# A nanobody against a DUF1659 domain-containing protein: mutations at the modelled interface

A histidine stood at the centre of the modelled site. It lay on a strand of the target, a DUF1659 domain-containing protein from Clostridiaceae bacterium 14S0207, and all three binding loops of the starting nanobody reached it. Acidic residues lay to one side of it and a loop rich in alanine, with a proline, to the other. Every structure and every outcome described here was computed by a predictive model, and none has been tested at the bench.

Target sequence: MAIENVVIKTKLKIEYTDGYNEKTGEEIIKTRDYGNIKASAKNEDLYDVAHAMSSVMAAPTHGYLRCDESELLKGDE

Starting nanobody sequence: EVQLQESGGGLVQAGGSLRLSCAASGRTSGITAMGWFRQAPGKEREFVAEISWFNGGTYYADSVKGRFTISRDNAKNTVYLQMNSLKPEDTAVYYCAAVVRGYGYEKYWGQGTQVTVSS

Predicted structure:
């Protein structure tokens, strides 16, 4: 009996500054989300795409996220 | 930890210019952005400007847009603030800040440099 981790959804996100909280001094960080990403996509390719998209954004970007949503499934039983 | 050292503060006449510098040292590999805040006596610290270490994108407080320009030198882990058309209202202690990726985002602060704009 094995429990499998099956990716069912992949998103690419770019984090960026969209304001500041004056009282705390913390950035208000939001994401620009890109869906319809194949789970098999290579991390290097996703990074290159994110970096290219980031380069045309006016706002400060802070990072690129690969977000995989996975289902835990019982395999052969 | 990240250590930040500001320089370039001083006394200047209204309408004048100053250039602030802030060099980061220590564990700098996680820096995602650097920027500037300021605090006048009796007031809360307020955001001034930020620049990304990723895309070079900038964000400015409305009160300084068109007068201040933030820039960076990633090789030196240094951020600059060119302050033009200075007003007495710009008088404050200016703090350098670094945004660092860890388990979330953390902010590190310099000790501050005084900018005084005389009328």
């Amino acid at each position: 009996m094995a429990i499998e981790n099956v990716v069912i959804k992949t998103k690419l996100k770019i984090e960026y500054t969209d304001g500041y909280n004056e009282k705390t001094g913390e950035e208000i960080i939001k994401t620009r989300d890109y869906g319809n990403i194949k789970a098999s996509a290579k991390n290097e390719d996703l990074y290159d795409v994110a970096h290219a998209m980031s380069s045309v954004m006016a706002a400060p970007t802070h990072g690129y996220l690969r977000c995989d949503e996975s289902e835990l499934l019982k395999g052969d039983e | 930890e990240v250590q930040l050292q500001e320089s370039g503060g001083g006394l200047v006449q209204a309408g004048g210019s100053l250039r602030l510098s802030c060099a980061a040292s220590g564990r700098t590999s996680g820096i995602t952005a650097m920027g500037w805040f300021r605090q006048a006596p009796g007031k809360e610290r307020e955001f001034v400007a930020e620049i990304s270490w990723f895309n070079g994108g900038t964000y400015y407080a409305d009160s300084v847009k068109g007068r201040f320009t933030i820039s960076r030198d990633n090789a030196k882990n240094t951020v600059y603030l060119q302050m033009n058309s200075l007003k007495p209202e710009d008088t404050a202690v200016y703090y350098c800040a670094a945004v660092v990726r860890g388990y979330g985002y953390e902010k590190y602060w310099g000790q501050g440099t005084q900018v005084t704009v005389s009328s």

Residues are numbered sequentially along each chain, not by an antibody scheme. The histidine is H62 of the target. In the starting design, binder residues T32 (CDR1), E50 (CDR2) and Y105 (CDR3) all contacted it. R101 and K107 of CDR3 formed salt bridges with target E15 and E27, while N55 and S52 of CDR2 held the loop from M57 to T61. Each candidate below was built on the best design so far, called the reference.

## 1. E50K

E50 sat in CDR2 of the binder, where it hydrogen-bonded to target T17, Y20 and H62 and lay against Y20 and P60. It was also close to E27, a like charge. The mutation E50K replaced this acid with a base.

When compared with the reference, E50K in the binder produced much looser predicted binding, and the reference was kept. The model settled on no reliable placement, so new contacts could not be read. The likely reason is that lysine, longer and oppositely charged, could not stand in for the glutamate among its hydrogen-bonding partners, even with E27 nearby.

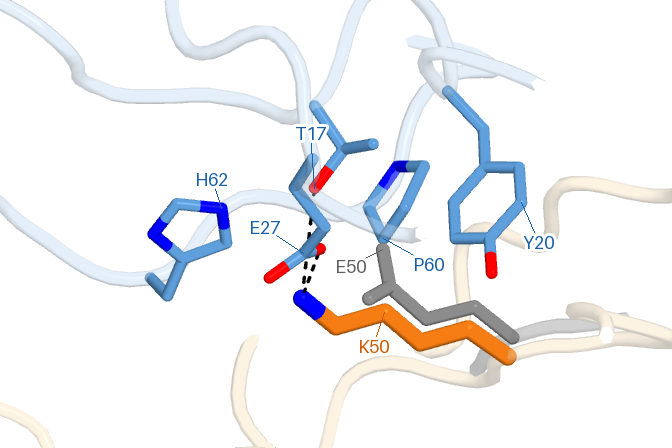
Close-up of E50K, with the old side chain in gray, the new one in orange and target residues T17, Y20, E27, P60 and H62 in blue. Dashes in these pictures mark polar contacts in a single prediction; the text goes by what most predictions agree on, which may be fewer bonds.

## 2. E50R

The same glutamate, with the same contacts to T17, Y20, H62 and P60, was next exchanged for arginine, a base with a larger, flatter head.

For variant E50R, the predicted affinity change was a large loss, and the reference stood. Again no dependable interface was modelled. Since lysine and arginine are both long and positively charged, the pair suggests that such side chains suited this position poorly, without showing whether length or charge mattered more.

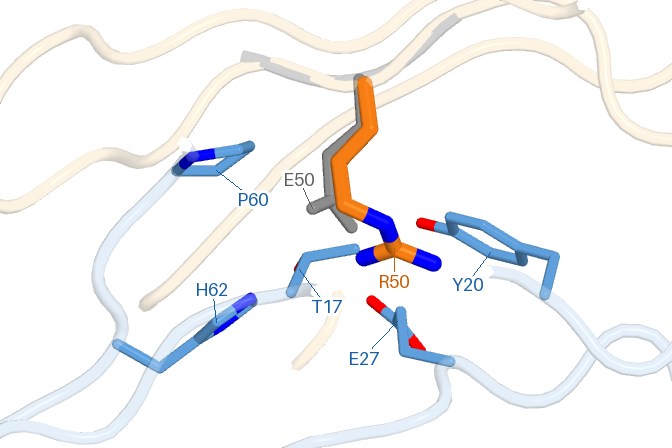
Close-up of E50R, laid onto the earlier design's pose, with target residues T17, Y20, E27, P60 and H62.

## 3. F54L

F54, also in CDR2, spread its aromatic ring over target T61, H62, G63 and Y64. The mutation F54L kept the position hydrophobic but made the side chain smaller and non-aromatic.

In terms of predicted binding, F54L was an improvement over the reference, and it became the new reference. L54 touched only Y64, and Y105 elsewhere lost its contact with I29. The contacts therefore do not explain the gain; if anything, they point the other way.

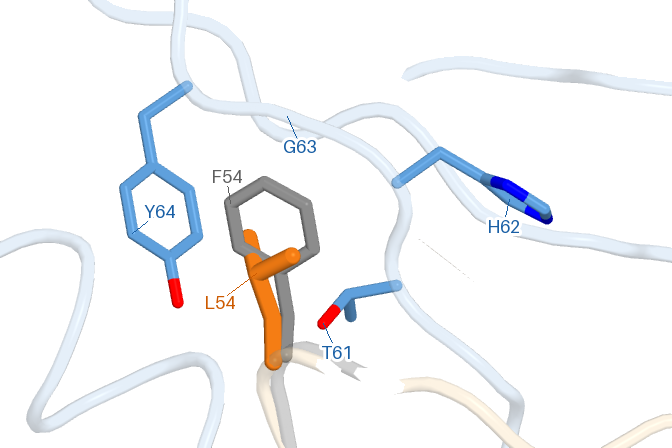
Close-up of F54L, with target residues T61, H62, G63 and Y64.

## 4. L54F+Y105I

This candidate returned position 54 to phenylalanine and changed Y105 in CDR3 to isoleucine. In the reference, L54 lay against Y64, while Y105 hydrogen-bonded to E15 and to the backbone of H62 and packed against both residues.

The predicted binding of the L54F+Y105I variant underperformed the reference, which was retained. F54 recovered its contacts with T61, H62, G63 and Y64, but I105 held no steady contact with the target. Isoleucine cannot form the side-chain hydrogen bonds of tyrosine, which may have contributed. However, F54 had already been predicted weaker than L54, so the loss cannot be assigned to position 105 alone.

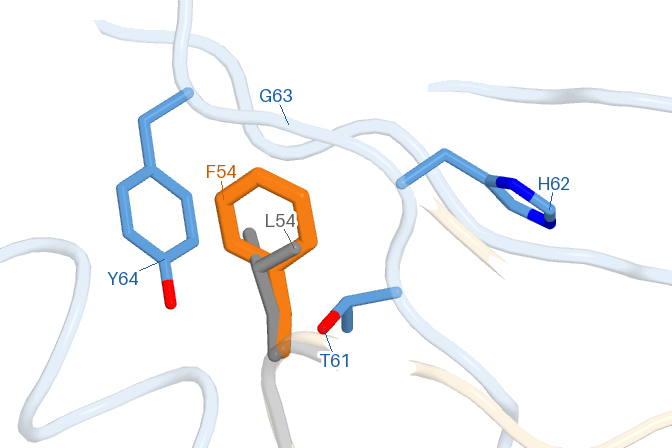
Close-up of L54F, with target residues T61, H62, G63 and Y64.

## 5. Y59T+Y105E

Y59, at the end of CDR2, packed against target T17, G19, Y20 and P60. Y105 bonded to E15 and to the backbone of H62. The mutations placed a small threonine at 59 and an acid at 105.

Scored computationally, Y59T+Y105E received a verdict of predicted loss, and the reference did not change. T59 made only slight contact with T17 and P60, and E105 faced E15, another acid. Lost aromatic surface and charge repulsion are both plausible causes, but the candidate did not separate them.

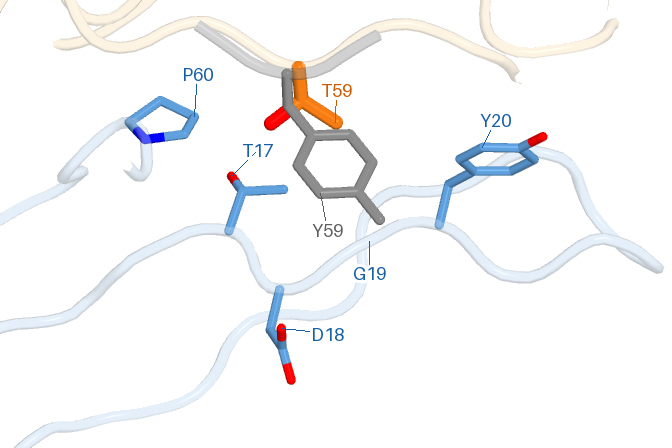
Close-up of Y59T, with target residues T17, D18, G19, Y20 and P60.

## 6. Y105R

Here Y105 was changed alone, to arginine. The tyrosine's partners were again E15, through a hydrogen bond and packing, and H62, through packing and a hydrogen bond to its backbone.

When compared with the reference, Y105R in the binder produced equivalent predicted binding, so the mutation was not carried forward. R105 formed a salt bridge with E15 and kept its hold on H62, but T32 lost its hydrogen bond to the H62 side chain and V99 its packing there. The new charge pairing was probably offset by those losses.

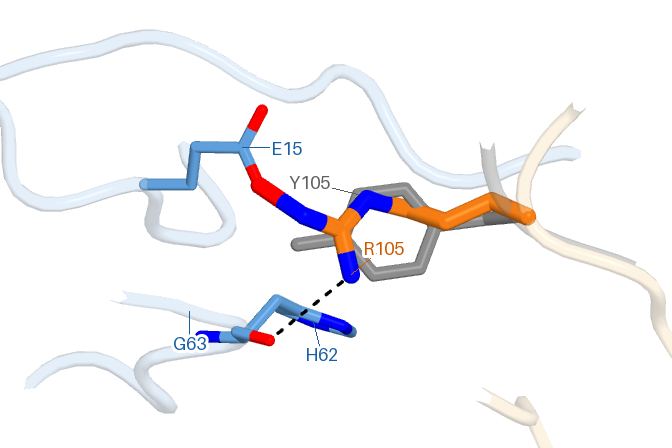
Close-up of Y105R, with target residues E15, H62 and G63.

## 7. A33V

A33 lay in CDR1, where its small side chain only grazed H62. The mutation A33V added modest hydrophobic bulk.

For variant A33V, the predicted affinity change was parity, and the reference remained in place. V33 packed against H62 and E50 gained contact with T17, whereas T32 and V99 lost contacts with H62, and T58 lost a backbone-to-backbone hydrogen bond with A58. Better packing at one point was seemingly balanced by these losses.

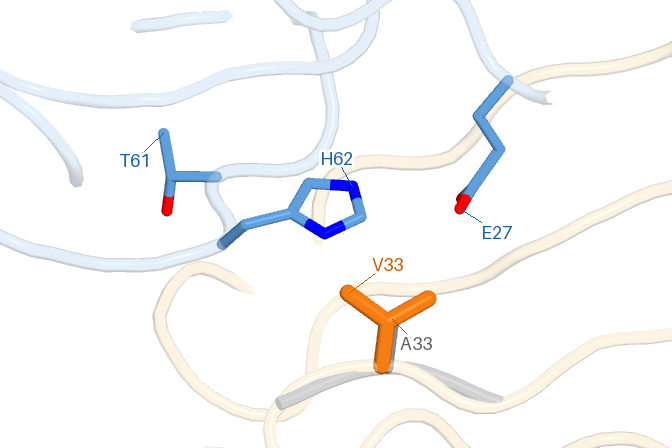
Close-up of A33V, with target residues E27, T61 and H62.

## 8. N55F

N55 of CDR2 was the binder's main grip on the target loop. Its side chain hydrogen-bonded to the backbones of S54, M57, A59 and T61 and to the T61 side chain, and it packed against S54 and T61. The mutation N55F put an aromatic ring there.

In terms of predicted binding, N55F was a large step backward from the reference, which was kept. No trustworthy placement emerged. Phenylalanine has no polar side-chain group with which to replace the asparagine's hydrogen bonds, the likeliest reason for the loss.

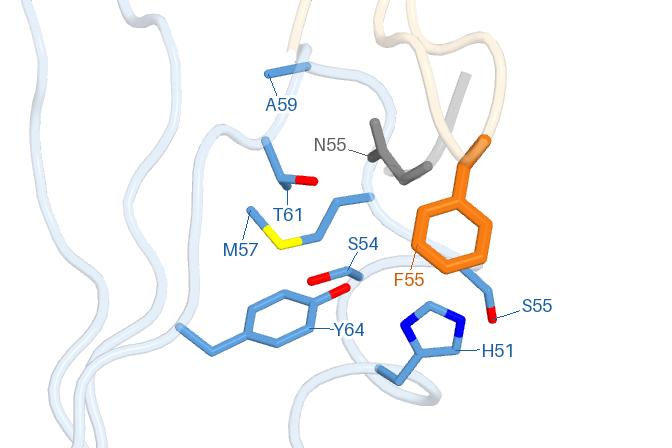
Close-up of N55F, with target residues H51, S54, S55, M57, A59, T61 and Y64.

## 9. S52L

S52, a small polar residue in CDR2, packed against P60 and T61 and hydrogen-bonded to the backbone of T61. The mutation S52L made it larger and wholly hydrophobic.

The predicted binding of the S52L variant fell far short of the reference, which carried on unchanged. The model gave no interface firm enough to interpret. Leucine cannot make the serine's hydrogen bond and is bulkier, and either property may have been at fault.

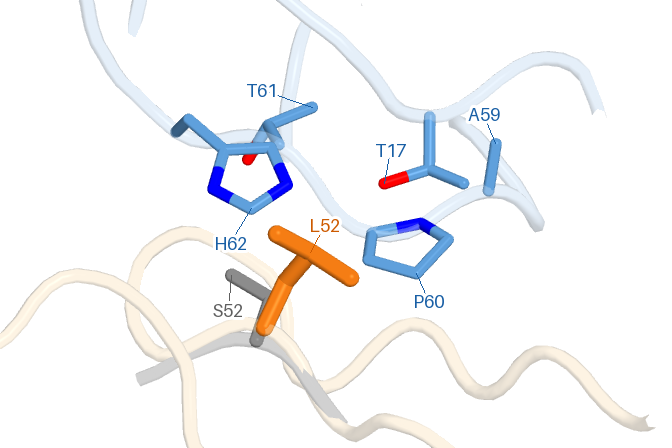
Close-up of S52L, laid onto the earlier design's pose, with target residues T17, A59, P60, T61 and H62.

## 10. Y59K+R101Q

This candidate changed Y59, which lay against T17, G19, Y20 and P60, to lysine, and R101 of CDR3, which formed a salt bridge with E15, to glutamine.

Scored computationally, Y59K+R101Q drew a verdict of predicted loss, and the reference was retained. K59 hydrogen-bonded to the backbone of D18 but kept only P60 as a packing partner; Q101 merely brushed H62. Uncharged glutamine cannot form a salt bridge with E15, a probable factor, though the share of each mutation is unknown.

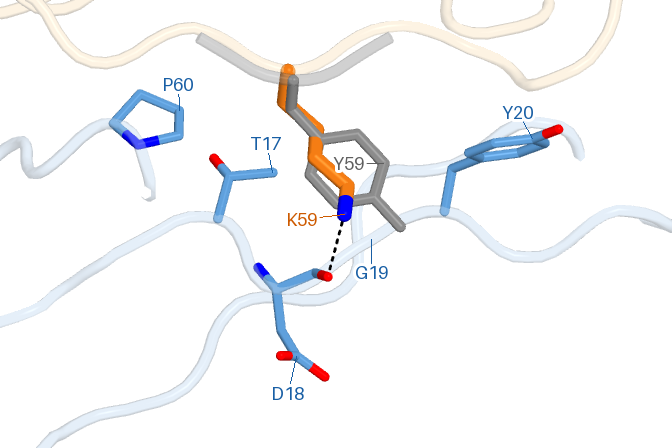
Close-up of Y59K, with target residues T17, D18, G19, Y20 and P60.

## 11. L54I

L54, resting against Y64, was exchanged for its isomer isoleucine, which has the same size and polarity but is branched differently.

When compared with the reference, L54I in the binder produced equivalent predicted binding, and L54 was kept. I54 reached T61 and H62 as well as Y64, and Y105 regained I29 but lost its hydrogen bond to the H62 backbone. The close similarity of the two side chains probably accounts for the parity.

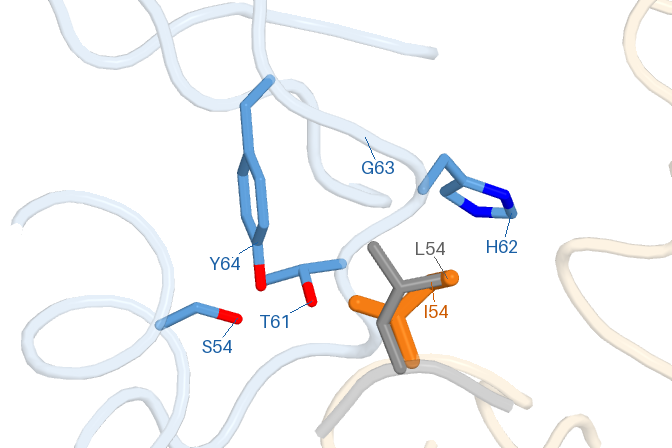
Close-up of L54I, with target residues S54, T61, H62, G63 and Y64.

## 12. G57A

G57 of CDR2 lay beside A58, A59 and P60 with little real contact. The mutation G57A added a single methyl group.

For variant G57A, the predicted affinity change was again parity, and the reference held. A57 packed against A59 and P60, but hydrogen bonds were lost elsewhere, including that of N55 to the T61 side chain. The small gain in surface was perhaps cancelled by those losses.

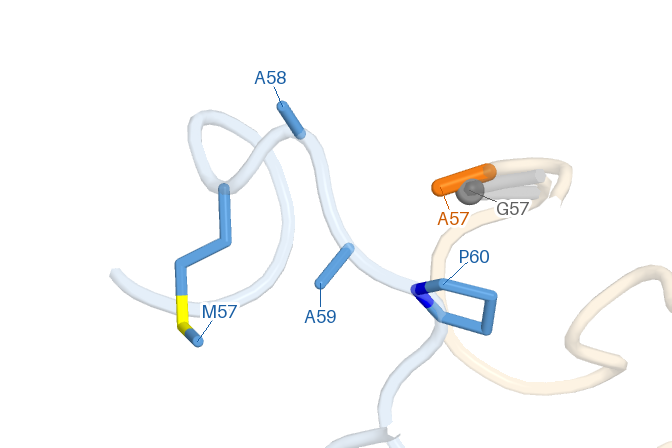
Close-up of G57A, with target residues M57, A58, A59 and P60.

## 13. N55Y+G57R

Two neighbouring CDR2 positions changed together: N55, with its hydrogen bonds along the S54 to T61 segment, became tyrosine, and G57, loosely placed beside A58, A59 and P60, became arginine.

In terms of predicted binding, N55Y+G57R was a large step backward from the reference, which stayed. No credible interface was modelled. N55F had failed similarly, so a bulky aromatic at 55 is a reasonable suspect, but the candidate did not isolate the effect of R57.

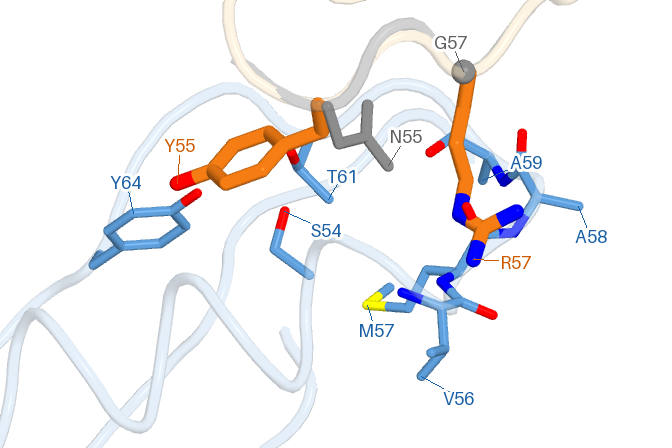
Close-up of N55Y+G57R, laid onto the earlier design's pose, with target residues S54, V56, M57, A58, A59, T61 and Y64.

## 14. G57R+Y105R

G57R was now paired with Y105R. G57 made little contact with the target loop, while Y105 bonded to E15 and to the backbone of H62.

The predicted binding of the G57R+Y105R variant outperformed the reference, and both mutations were carried forward. R57 hydrogen-bonded to the backbone of M57 and packed against A58, A59 and P60; R105 formed a salt bridge with E27 and lay against I29. Y105R alone had given parity, so the gain likely depended on R57 or on the combination.

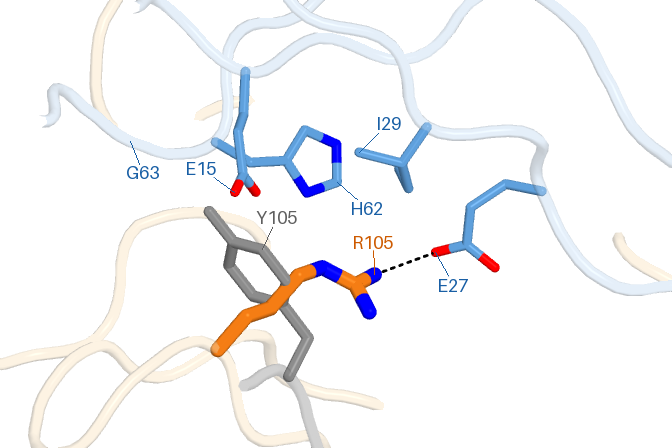
Close-up of Y105R, with target residues E15, E27, I29, H62 and G63.

## 15. R57I+R105E

Both new arginines were replaced: R57, with its M57 hydrogen bond and its packing on A58, A59 and P60, by isoleucine, and R105, paired with E27, by glutamate.

Scored computationally, R57I+R105E received a verdict of predicted loss, and the reference kept both arginines. I57 preserved the packing but not the hydrogen bond. E105 bonded to H62 yet sat near E15, so like-charge repulsion may have contributed, although the two effects were not separated.

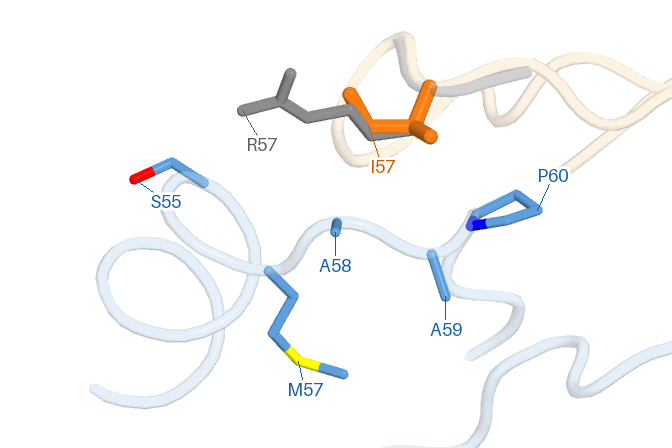
Close-up of R57I, with target residues S55, M57, A58, A59 and P60.

## 16. A33V

A33V was examined again, now beside R57 and R105. In this reference, A33 already packed against H62.

When compared with the reference, A33V in the binder produced tighter predicted binding, and the mutation was adopted. V33 kept the contact with H62 and F47 gained one with E27, while T32 lost its packing on H62. Added hydrophobic bulk may have helped, but the contacts do not show why it did so here and not in the earlier background.

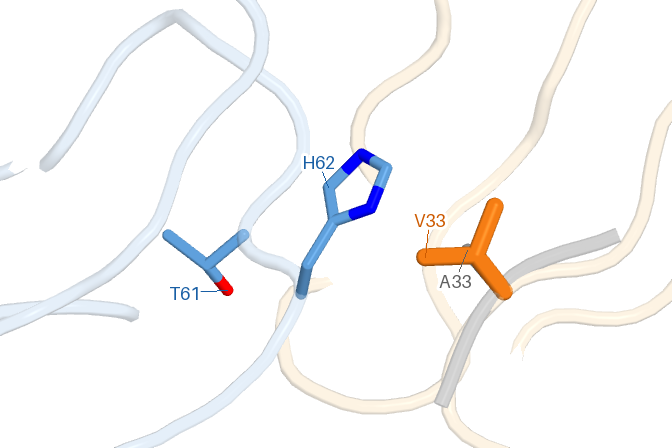
Close-up of A33V, with target residues T61 and H62.

## The best design

The last candidate was the best overall. It carried A33V, F54L, G57R and Y105R, and its predicted binding was far better than that of the starting design.

Final nanobody sequence: EVQLQESGGGLVQAGGSLRLSCAASGRTSGITVMGWFRQAPGKEREFVAEISWLNGRTYYADSVKGRFTISRDNAKNTVYLQMNSLKPEDTAVYYCAAVVRGYGREKYWGQGTQVTVSS

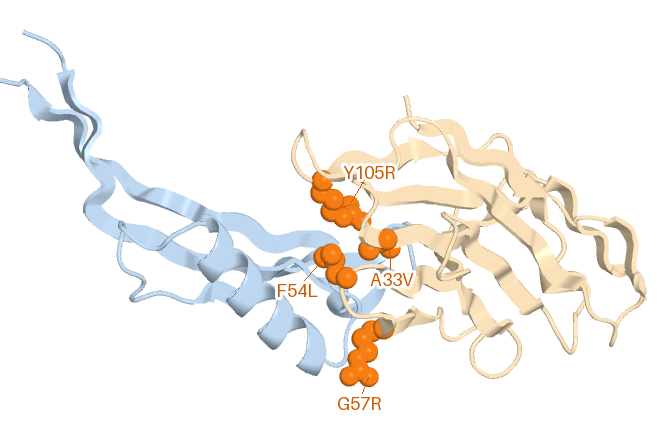
The whole final complex, with the target in pale blue, the binder in pale orange and the side chains that differ from the start as orange spheres.

## What this target wants from a binder

The predictions favored a polar, closely fitted CDR2 against the target loop from M57 to T61. Asparagine at 55 and a small polar serine at 52 appeared to carry much of this contact; phenylalanine at 55 and leucine at 52 were each predicted to be severely damaging. Glutamate was favored at 50, beside T17 and H62, and long basic side chains there were best avoided despite the nearby E27.

At 54, against Y64, leucine was preferred to phenylalanine, and isoleucine served equally well. At 57, arginine appeared in the improved design, but always alongside another mutation, so its own value remains uncertain; alanine was neutral.

The acidic residues E15 and E27 called for positive charge from CDR3. Arginine at 105 was favored in the final background, though it only matched tyrosine when tested alone. Glutamate at 105 appeared only in losing pairs, as did isoleucine, so caution about both is reasonable but not proven. The same holds for replacing R101 or Y59. Valine at 33, against H62, was neutral in one background and favorable in another, a reminder that a mutation's predicted value depends on the residues around it.